How do you grip a helical surface where long, positively charged side chains sit among leucines, alanines and small polar groups? That is the problem at this site on the 5-oxoprolinase subunit PxpA from Paenibacillus, and the binder is an antibody Fv. Nothing here is measured: structures and outcomes alike are computed.

Target: MGARNGKIGEWTLLRIDLNCDMGEAFGAYRLGRDAELLDYVSSASIACGFHAGDPATMRSTVQLCLRKGVAIGAHPGLPDLQGFGRREMAITPAEAYELTLYQLGALQAFVHAEGGRLQHVKPHGALYHMAAKRHDLAAAIAAATLSVSAELTLFGPPGSELL

Starting Fv: VH: EVQLEESGPELVRPGTSVKISCKASGYTFTSYFIGWVKQRPGHGFEWIGDIDTLLGDATNNEKFRGKAILTADTSSSTAYMQLSSLTSEDSAVYFCARSGVIGPGLAYWGQGTSVTVSS VL: DIVLTQAAFSNPVTLGASASISCRSSKSLIAGNGNNRLYWYLQKPGQSPQLLIYQASNRFSGAPDRFSGSGSGTDFTLRISRVEAEDVGVYYCAQARQMPLTFGGGTKLEIK

Here is the predicted structure of the unmutated complex.
């Protein structure tokens, strides 16, 4: 085991890349579990204020992820707080672009202010499923993601148009 | 004005536990993390960890895992640190400190709590 | 862990003269937004540390304007113009670039 200077643990190649949804404490459906999982995950998807979350929670969750070395992604959802973003809504591709861009911009601002880097985008709930079925919505979400940064990874189901 | 008031000095026996309080005033308690720092002669300052007062989740220095438990009570604007299985190595002054607006650095400090572990 | 190195004593200075205190980091302290996560504290005898400089060069509220910070990456300097008797104490650098937060060993300011 020669000079492996500056390295925490020789087993970095063995780490499992796990993601969890975060910042959804006021959404009620994932309470308590998000915070308890942070010590075990490699990345988190943070709610951006539409289906769940608010500015204070977004800032605090970003700060906590950075303290724990957890990679940060955006978790944009439909504007349906009461349904936790799980009810399909009739939206146009332009609206999908606008909703996604707005939420990514908000989270990106907190991440940049704290000195971190936004890594990925994982749509929430019905937005995710609608994009998996509709090419026009998937393209709009991808375009919004690209408008924020070409380096962002967009998460989607295997074989979906979102990928 | 931002103030952090720590509990008073502790003289305790080895093998016991102690719980230090840090009462915050002059700002919104849940807007900032509260960190804890140990100071001993010859060892400088050691960061023990901090707690997210909004979410109630702590980040601990690996060196203090199992030694220090960090909690917060938002209803009283008070953060706590419990030290367990005390030895003479735990004799020190312990500071609580609030994070700054920008970044995780510590901005406002309590007056310090002296803990003396003696048989 | 990131190691911060300071000399234990400053060069002695006369009242009214300038003093400089150095801090060297084992790793770069530049965060993703370009800010250096380096902090300077003064601990006066019998007192808690007080923050003087945050993010390498920004004076904290209440810190006298004779304190200034400079440097980037791994090498940092705290400069005290017009040293006063009340500036006596131990000066610590600290980093918040990565967990755990770490402190330098402290530099004691001496007045001739």
């Amino acid at each position: 085991m020669g000079a492996r200077n500056g390295k925490i643990g020789e087993w970095t190649l063995l780490r499992i890349d796990l993601n969890c949804d975060m910042g959804e404490a006021f959404g009620a459906y994932r309470l308590g579990r998000d915070a308890e999982l942070l010590d075990y995950v490699s990345s988190a998807s943070i709610a951006c204020g539409f289906h769940a979350g608010d500015p204070a929670t977004m800032r605090s969750t970003v700060q906590l992820c950075l303290r724990k070395g957890v990679a940060i992604g955006a978790h944009p959802g439909l504007p349906d707080l009461q349904g936790f973003g799980r009810r399909e809504m009739a939206i146009t591709p332009a609206e999908a672009y606008e909703l996604t861009l707005y939420q990514l911009g908000a989270l990106q601002a907190f991440v940049h202010a704290e000195g971190g880097r936004l890594q990925h985008v994982k749509p929430h709930g019905a937005l995710y499923h609608m994009a998996a079925k509709r090419h026009d919505l998937a393209a709009a979400i991808a375009a919004a993601t690209l408008s924020v940064s070409a380096e962002l990874t967009l998460f989607g189901p295997p074989g979906s148009e979102l990928l | 004005e931002v103030q952090l008031e720590e509990s008073g000095p502790e003289l305790v026996r080895p093998g016991t536990s102690v719980k230090i309080s840090c009462k915050a005033s002059g700002y919104t308690f849940t807007s900032y993390f509260i960190g804890w720092v140990k100071q001993r002669p010859g060892h400088g300052f050691e960061w023990i960890g901090d707690i997210d007062t909004l979410l109630g989740d702590a980040t601990n220095n690996e060196k203090f895992r199992g030694k220090a438990i960090l909690t917060a009570d938002t209803s009283s604007s008070t953060a706590y640190m419990q030290l367990s299985s005390l030895t003479s190595e735990d004799s020190a002054v312990y500071f609580c400190a609030r994070s700054g607006v920008i970044g995780p650095g510590l901005a406002y400090w309590g007056q310090g709590t002296s803990v003396t572990v003696s048989s | 862990d990131i190691v911060l190195t300071q000399a234990a004593f400053s060069n002695p200075v006369t009242l009214g003269a300038s003093a400089s205190i150095s801090c060297r980091s084992s790793k770069s302290l530049i965060a993703g937004n370009g800010n250096n996560r380096l902090y300077w504290y003064l601990q006066k005898p019998g007192q808690s540390p007080q923050l003087l400089i945050y993010q390498a060069s920004n004076r904290f509220s209440g810190a006298p304007d004779r304190f200034s910070g400079s440097g980037s990456g791994t090498d940092f300097t705290l400069r005290i113009s017009r040293v006063e008797a009340e500036d006596v104490g131990v000066y610590y650098c600290a980093q918040a670039r990565q967990m755990p937060l770490t402190f330098g060993g402290g530099t004691k300011l001496e007045i001739k």

Numbering is sequential along each chain. The heavy chain covers the target's helix from Ala56 to Lys68, while light CDR1 meets the backbone from His112 to Gly115. Each mutant is compared with the parent, meaning the best design so far.

Carrying heavy I102T, the binder is predicted to be badly impaired. Heavy Ile102, in CDR3, has no steady target contact, yet the smaller, polar threonine leaves no reliable pose. The contacts don't explain this.

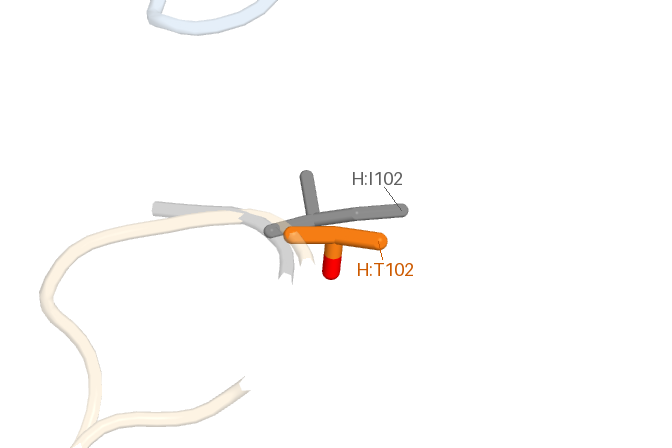
Heavy I102T laid onto the parent's pose, with the old side chain gray and the new one orange; target residues, blue elsewhere, are too distant to draw. Each close-up shows one of several predicted models, with close polar atoms joined by dashes; some don't hold up in repeat predictions, and the text doesn't count them.

With heavy D50E and L55I, the binder should hold much less avidly than the parent. In CDR2, Asp50 forms a salt bridge with target Arg67, and Leu55 rests on target Ser60. The mutant has no dependable pose. Either the longer acid or the shifted branch could spoil the fit.

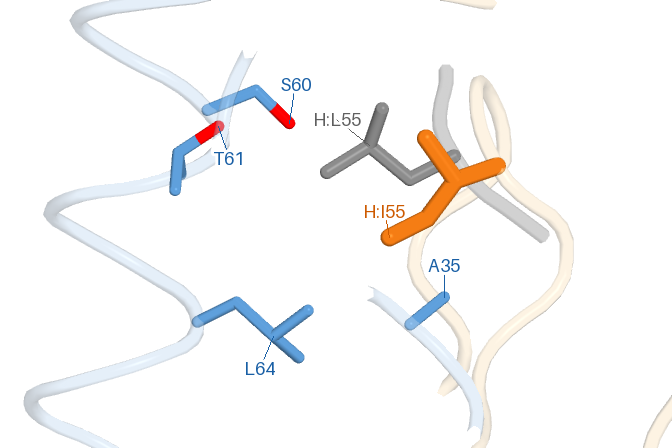
Heavy L55I laid onto the parent's pose, with target Ala35, Ser60, Thr61 and Leu64.

Light N33L with R37L is likely a major setback. These CDR1 side chains hydrogen-bond to the target's backbone, Asn33 at His112 and Arg37 at Glu114, and Asn33 also lies against target Gly115. Leucine side chains cannot donate such bonds, which may be why no convincing complex emerges.

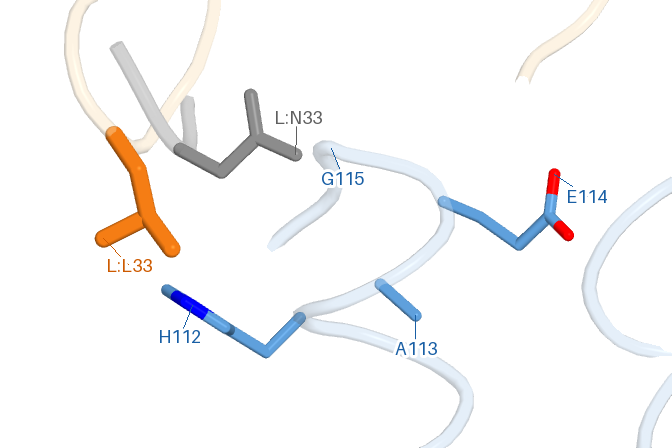
Light N33L laid onto the parent's pose, with target His112, Ala113, Glu114 and Gly115.

Heavy F33Y with L54F is likely very detrimental to binding. Phe33, in CDR1, lies across target Gln63, Leu64 and Arg67, and Leu54 covers target Ala56 and Ser60. Both changes add bulk, so crowding is plausible, but the uncertain pose singles out neither.

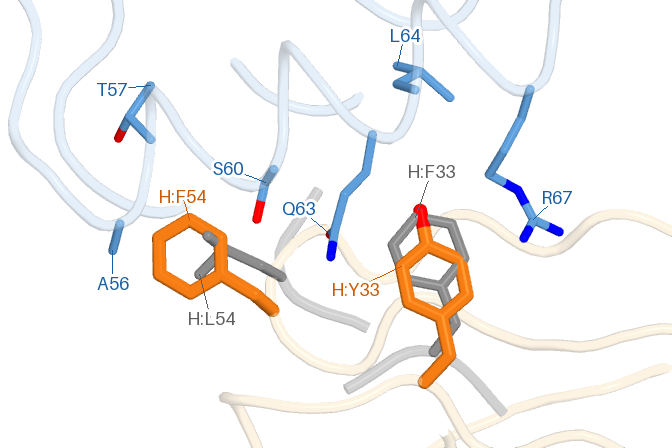
Heavy F33Y and L54F, with target Ala56, Thr57, Ser60, Gln63, Leu64 and Arg67.

Combine heavy L55F with light A31G, and the predicted hold is far looser, with no trustworthy pose. Heavy Leu55 sits against target Ser60, while light Ala31 only grazes target Gly115. The ring may be too large, or glycine may slacken the light-chain loop.

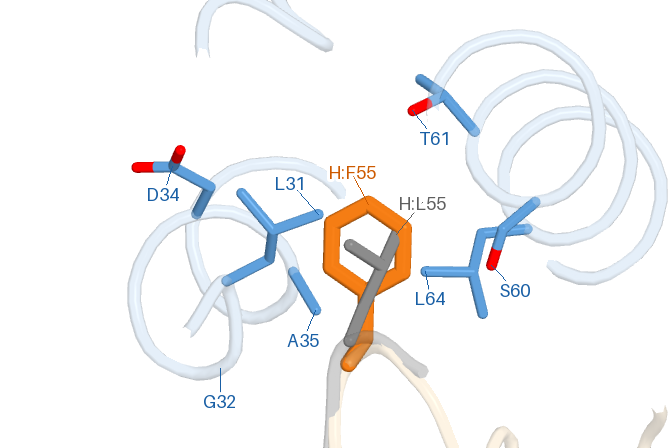
Heavy L55F, with target Leu31, Gly32, Asp34, Ala35, Ser60, Thr61 and Leu64.

Carrying heavy D57A, the binder is improved in predicted binding. Asp57, in CDR2, touches target Leu64 and forms a salt bridge with target Lys68. Alanine gives up the bridge but keeps the leucine contact, and heavy Leu55 gains one with target Thr61. Stripping water from a carboxylate beside a leucine may cost more than the charge pair repays. This mutant becomes the parent.

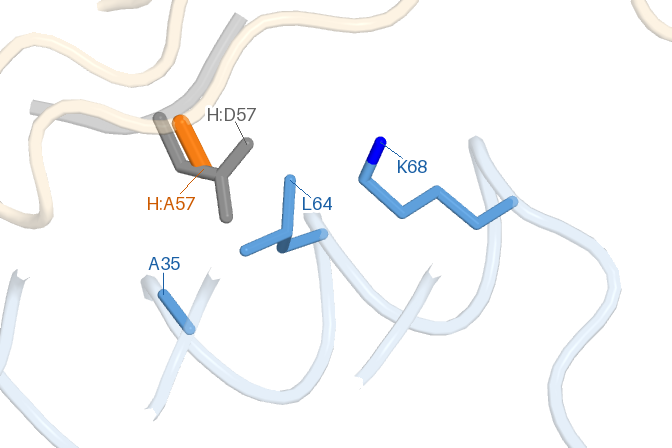
Heavy D57A, with target Ala35, Leu64 and Lys68.

With heavy I102T on this new background, the binder should hold about as avidly as the parent. Ile102 now rests on target Ala113, whereas threonine only brushes Ala113 and Glu114. That packing seems to matter little, and the earlier penalty appears to depend on context. The parent stays.

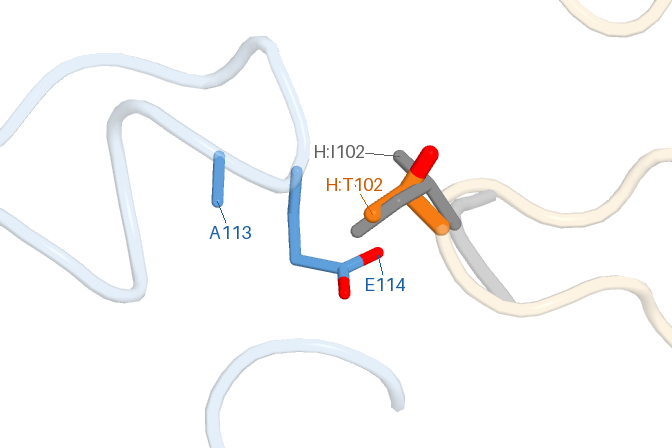
Heavy I102T, with target Ala113 and Glu114.

Heavy D50S with light M99Q is likely a severe setback. Both original side chains lie against target Arg67, and Asp50 also pairs with its charge. Removing the acid while making the methionine polar leaves no credible pose, plausibly because the arginine loses support from both chains.

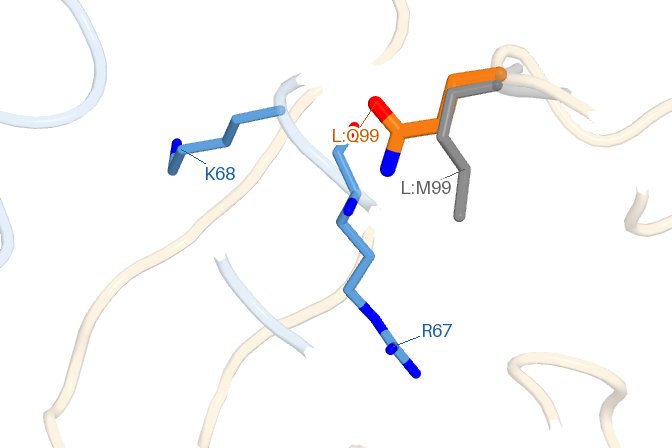
Light M99Q laid onto the parent's pose, with target Arg67 and Lys68.

Heavy L54D is likely strongly detrimental to binding. Aspartate still touches target Ser60 and gains a salt bridge and backbone hydrogen bond with target Arg30. However, the contact with target Ala56 goes, as does heavy Leu55's with target Thr61. Nonpolar cover here appears worth more than the new charge pair.

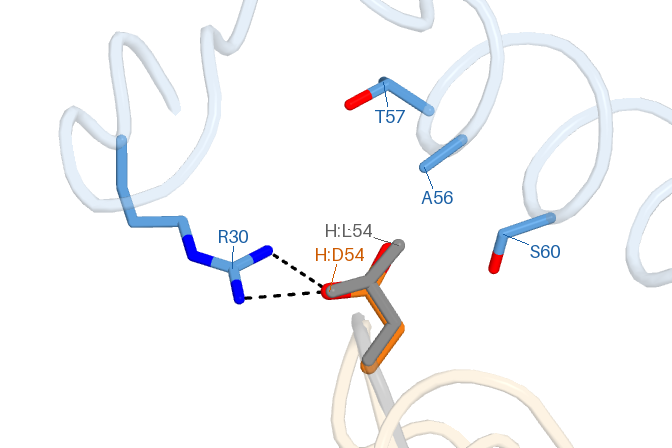
Heavy L54D, with target Arg30, Ala56, Thr57 and Ser60.

Make heavy F33Q, and the modelled hold is looser. Glutamine trades the ring's packing on target Gln63, Leu64 and Arg67 for a hydrogen bond to Arg67. Heavy Ser31 and Asp52 lose their hydrogen bonds to target Arg59 and Ser60, and heavy Ile102 leaves target Ala113. The ring probably helps seat the surrounding loops.

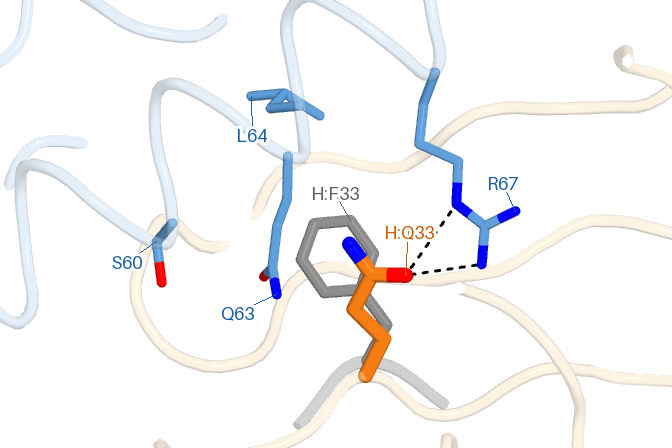
Heavy F33Q, with target Ser60, Gln63, Leu64 and Arg67.

Carrying heavy D52S and L55N, the binder is impaired in predicted binding. Serine preserves Asp52's hydrogen bond to target Ser60. Asparagine merely skims target Ser60 and Leu64, where Leu55 nestles against Leu31, Ser60 and Thr61. Lost packing is a reasonable suspect, though neither change is tested alone.

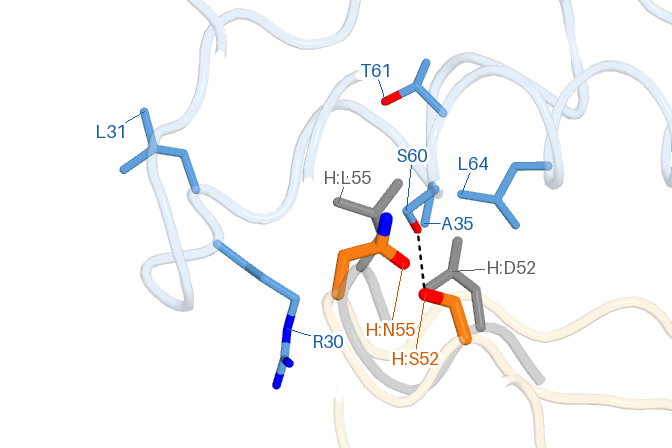
Heavy L55N and D52S, with target Arg30, Leu31, Ala35, Ser60, Thr61 and Leu64.

With heavy Y32V and P104I, the binder should hold less avidly. Tyr32 and Pro104 only graze target Arg59 and Arg67, respectively, and their replacements make no steady contact. Heavy Ile102 also loses target Ala113, and heavy Gly103 loses its backbone hydrogen bond to target Glu114. One or both original residues may help shape CDR3.

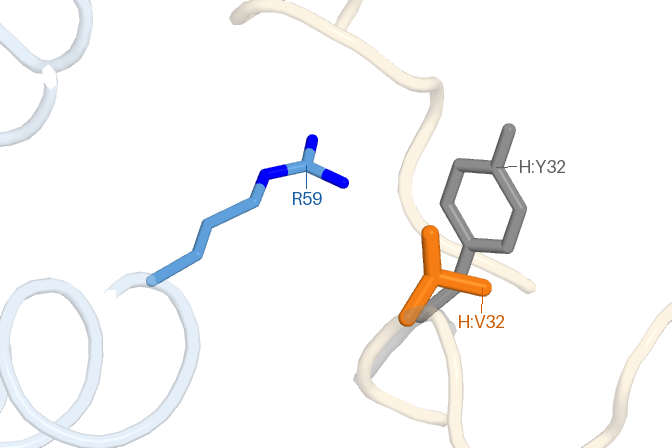
Heavy Y32V, with target Arg59.

Heavy D52E with I102A is likely a setback. Glutamate keeps the bond to target Ser60 and adds packing on Ser60 and Leu64, but alanine no longer reaches target Ala113. Heavy Leu55, Thr59 and Gly103 lose contact with target Thr61, Arg67 and Glu114, respectively. The longer acid may displace its neighbors, or the alanine may unsettle CDR3.

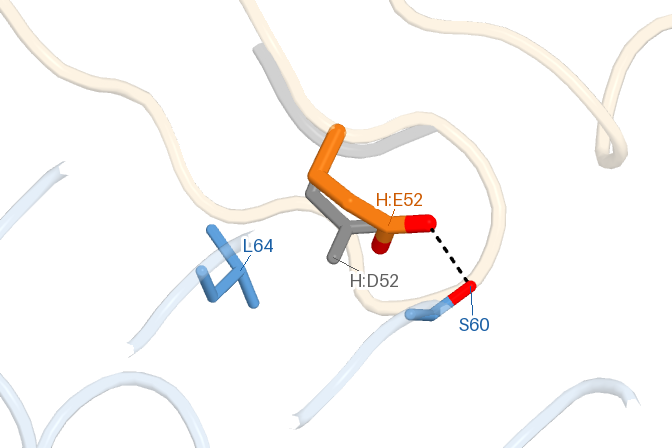
Heavy D52E, with target Ser60 and Leu64.

Heavy S99T with light R37Q is likely neutral for binding. Threonine, like serine, just brushes target Arg67, while glutamine drops light Arg37's hydrogen bond to the backbone of target Glu114. That bond looks dispensable here, unless the threonine compensates. Neither change is kept.

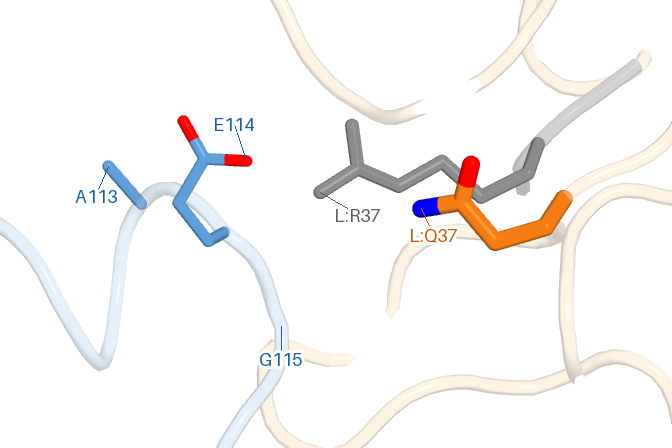
Light R37Q, with target Ala113, Glu114 and Gly115.

Pair heavy I102T with light A96G, and the predicted hold is tighter. Threonine rests on target Ala113 as isoleucine does, and heavy Pro104 now settles against target Arg67. Light position 96, in CDR3, has no steady target contact before or after. Since I102T alone is neutral on this parent, the gain points to glycine or the combination, perhaps because losing a methyl lets neighboring loops adjust. Both changes are kept.

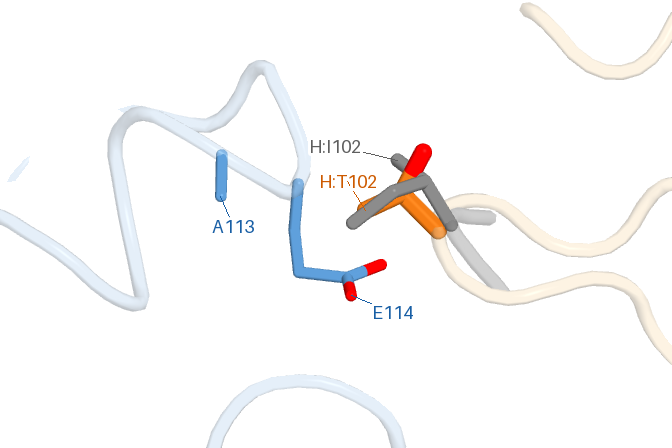
Heavy I102T, with target Ala113 and Glu114.

The best design therefore carries heavy D57A, heavy I102T and light A96G. Its modelled interface is confident, and it is predicted to bind far better than the start.

Final Fv: VH: EVQLEESGPELVRPGTSVKISCKASGYTFTSYFIGWVKQRPGHGFEWIGDIDTLLGAATNNEKFRGKAILTADTSSSTAYMQLSSLTSEDSAVYFCARSGVTGPGLAYWGQGTSVTVSS VL: DIVLTQAAFSNPVTLGASASISCRSSKSLIAGNGNNRLYWYLQKPGQSPQLLIYQASNRFSGAPDRFSGSGSGTDFTLRISRVEAEDVGVYYCAQGRQMPLTFGGGTKLEIK

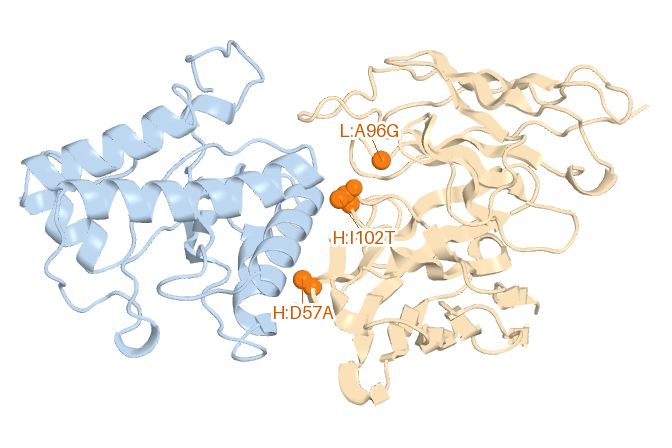
The final complex, with the target pale blue, the binder pale orange and side chains that differ from the start as orange spheres.

For this target, the predictions favor nonpolar cover along the main helix: phenylalanine at heavy 33, leucine at heavy 54 and probably 55, and a small, uncharged alanine at heavy 57. They support keeping heavy Asp50 and light Met99 around target Arg67, heavy Asp52 on target Ser60, and light Asn33 on the backbone at target His112 and Ala113, though that evidence comes from paired changes. Light Arg37 looks more negotiable. Heavy Thr102 is favored together with light Gly96, and heavy Tyr32 and Pro104 are best left alone.

The predictions discourage adding bulk against the helix, or trading its nonpolar contacts for polar ones. In particular, avoid placing an acid just because a target arginine or lysine is within reach: at heavy 54 and 57, the versions without a salt bridge are the ones expected to bind better.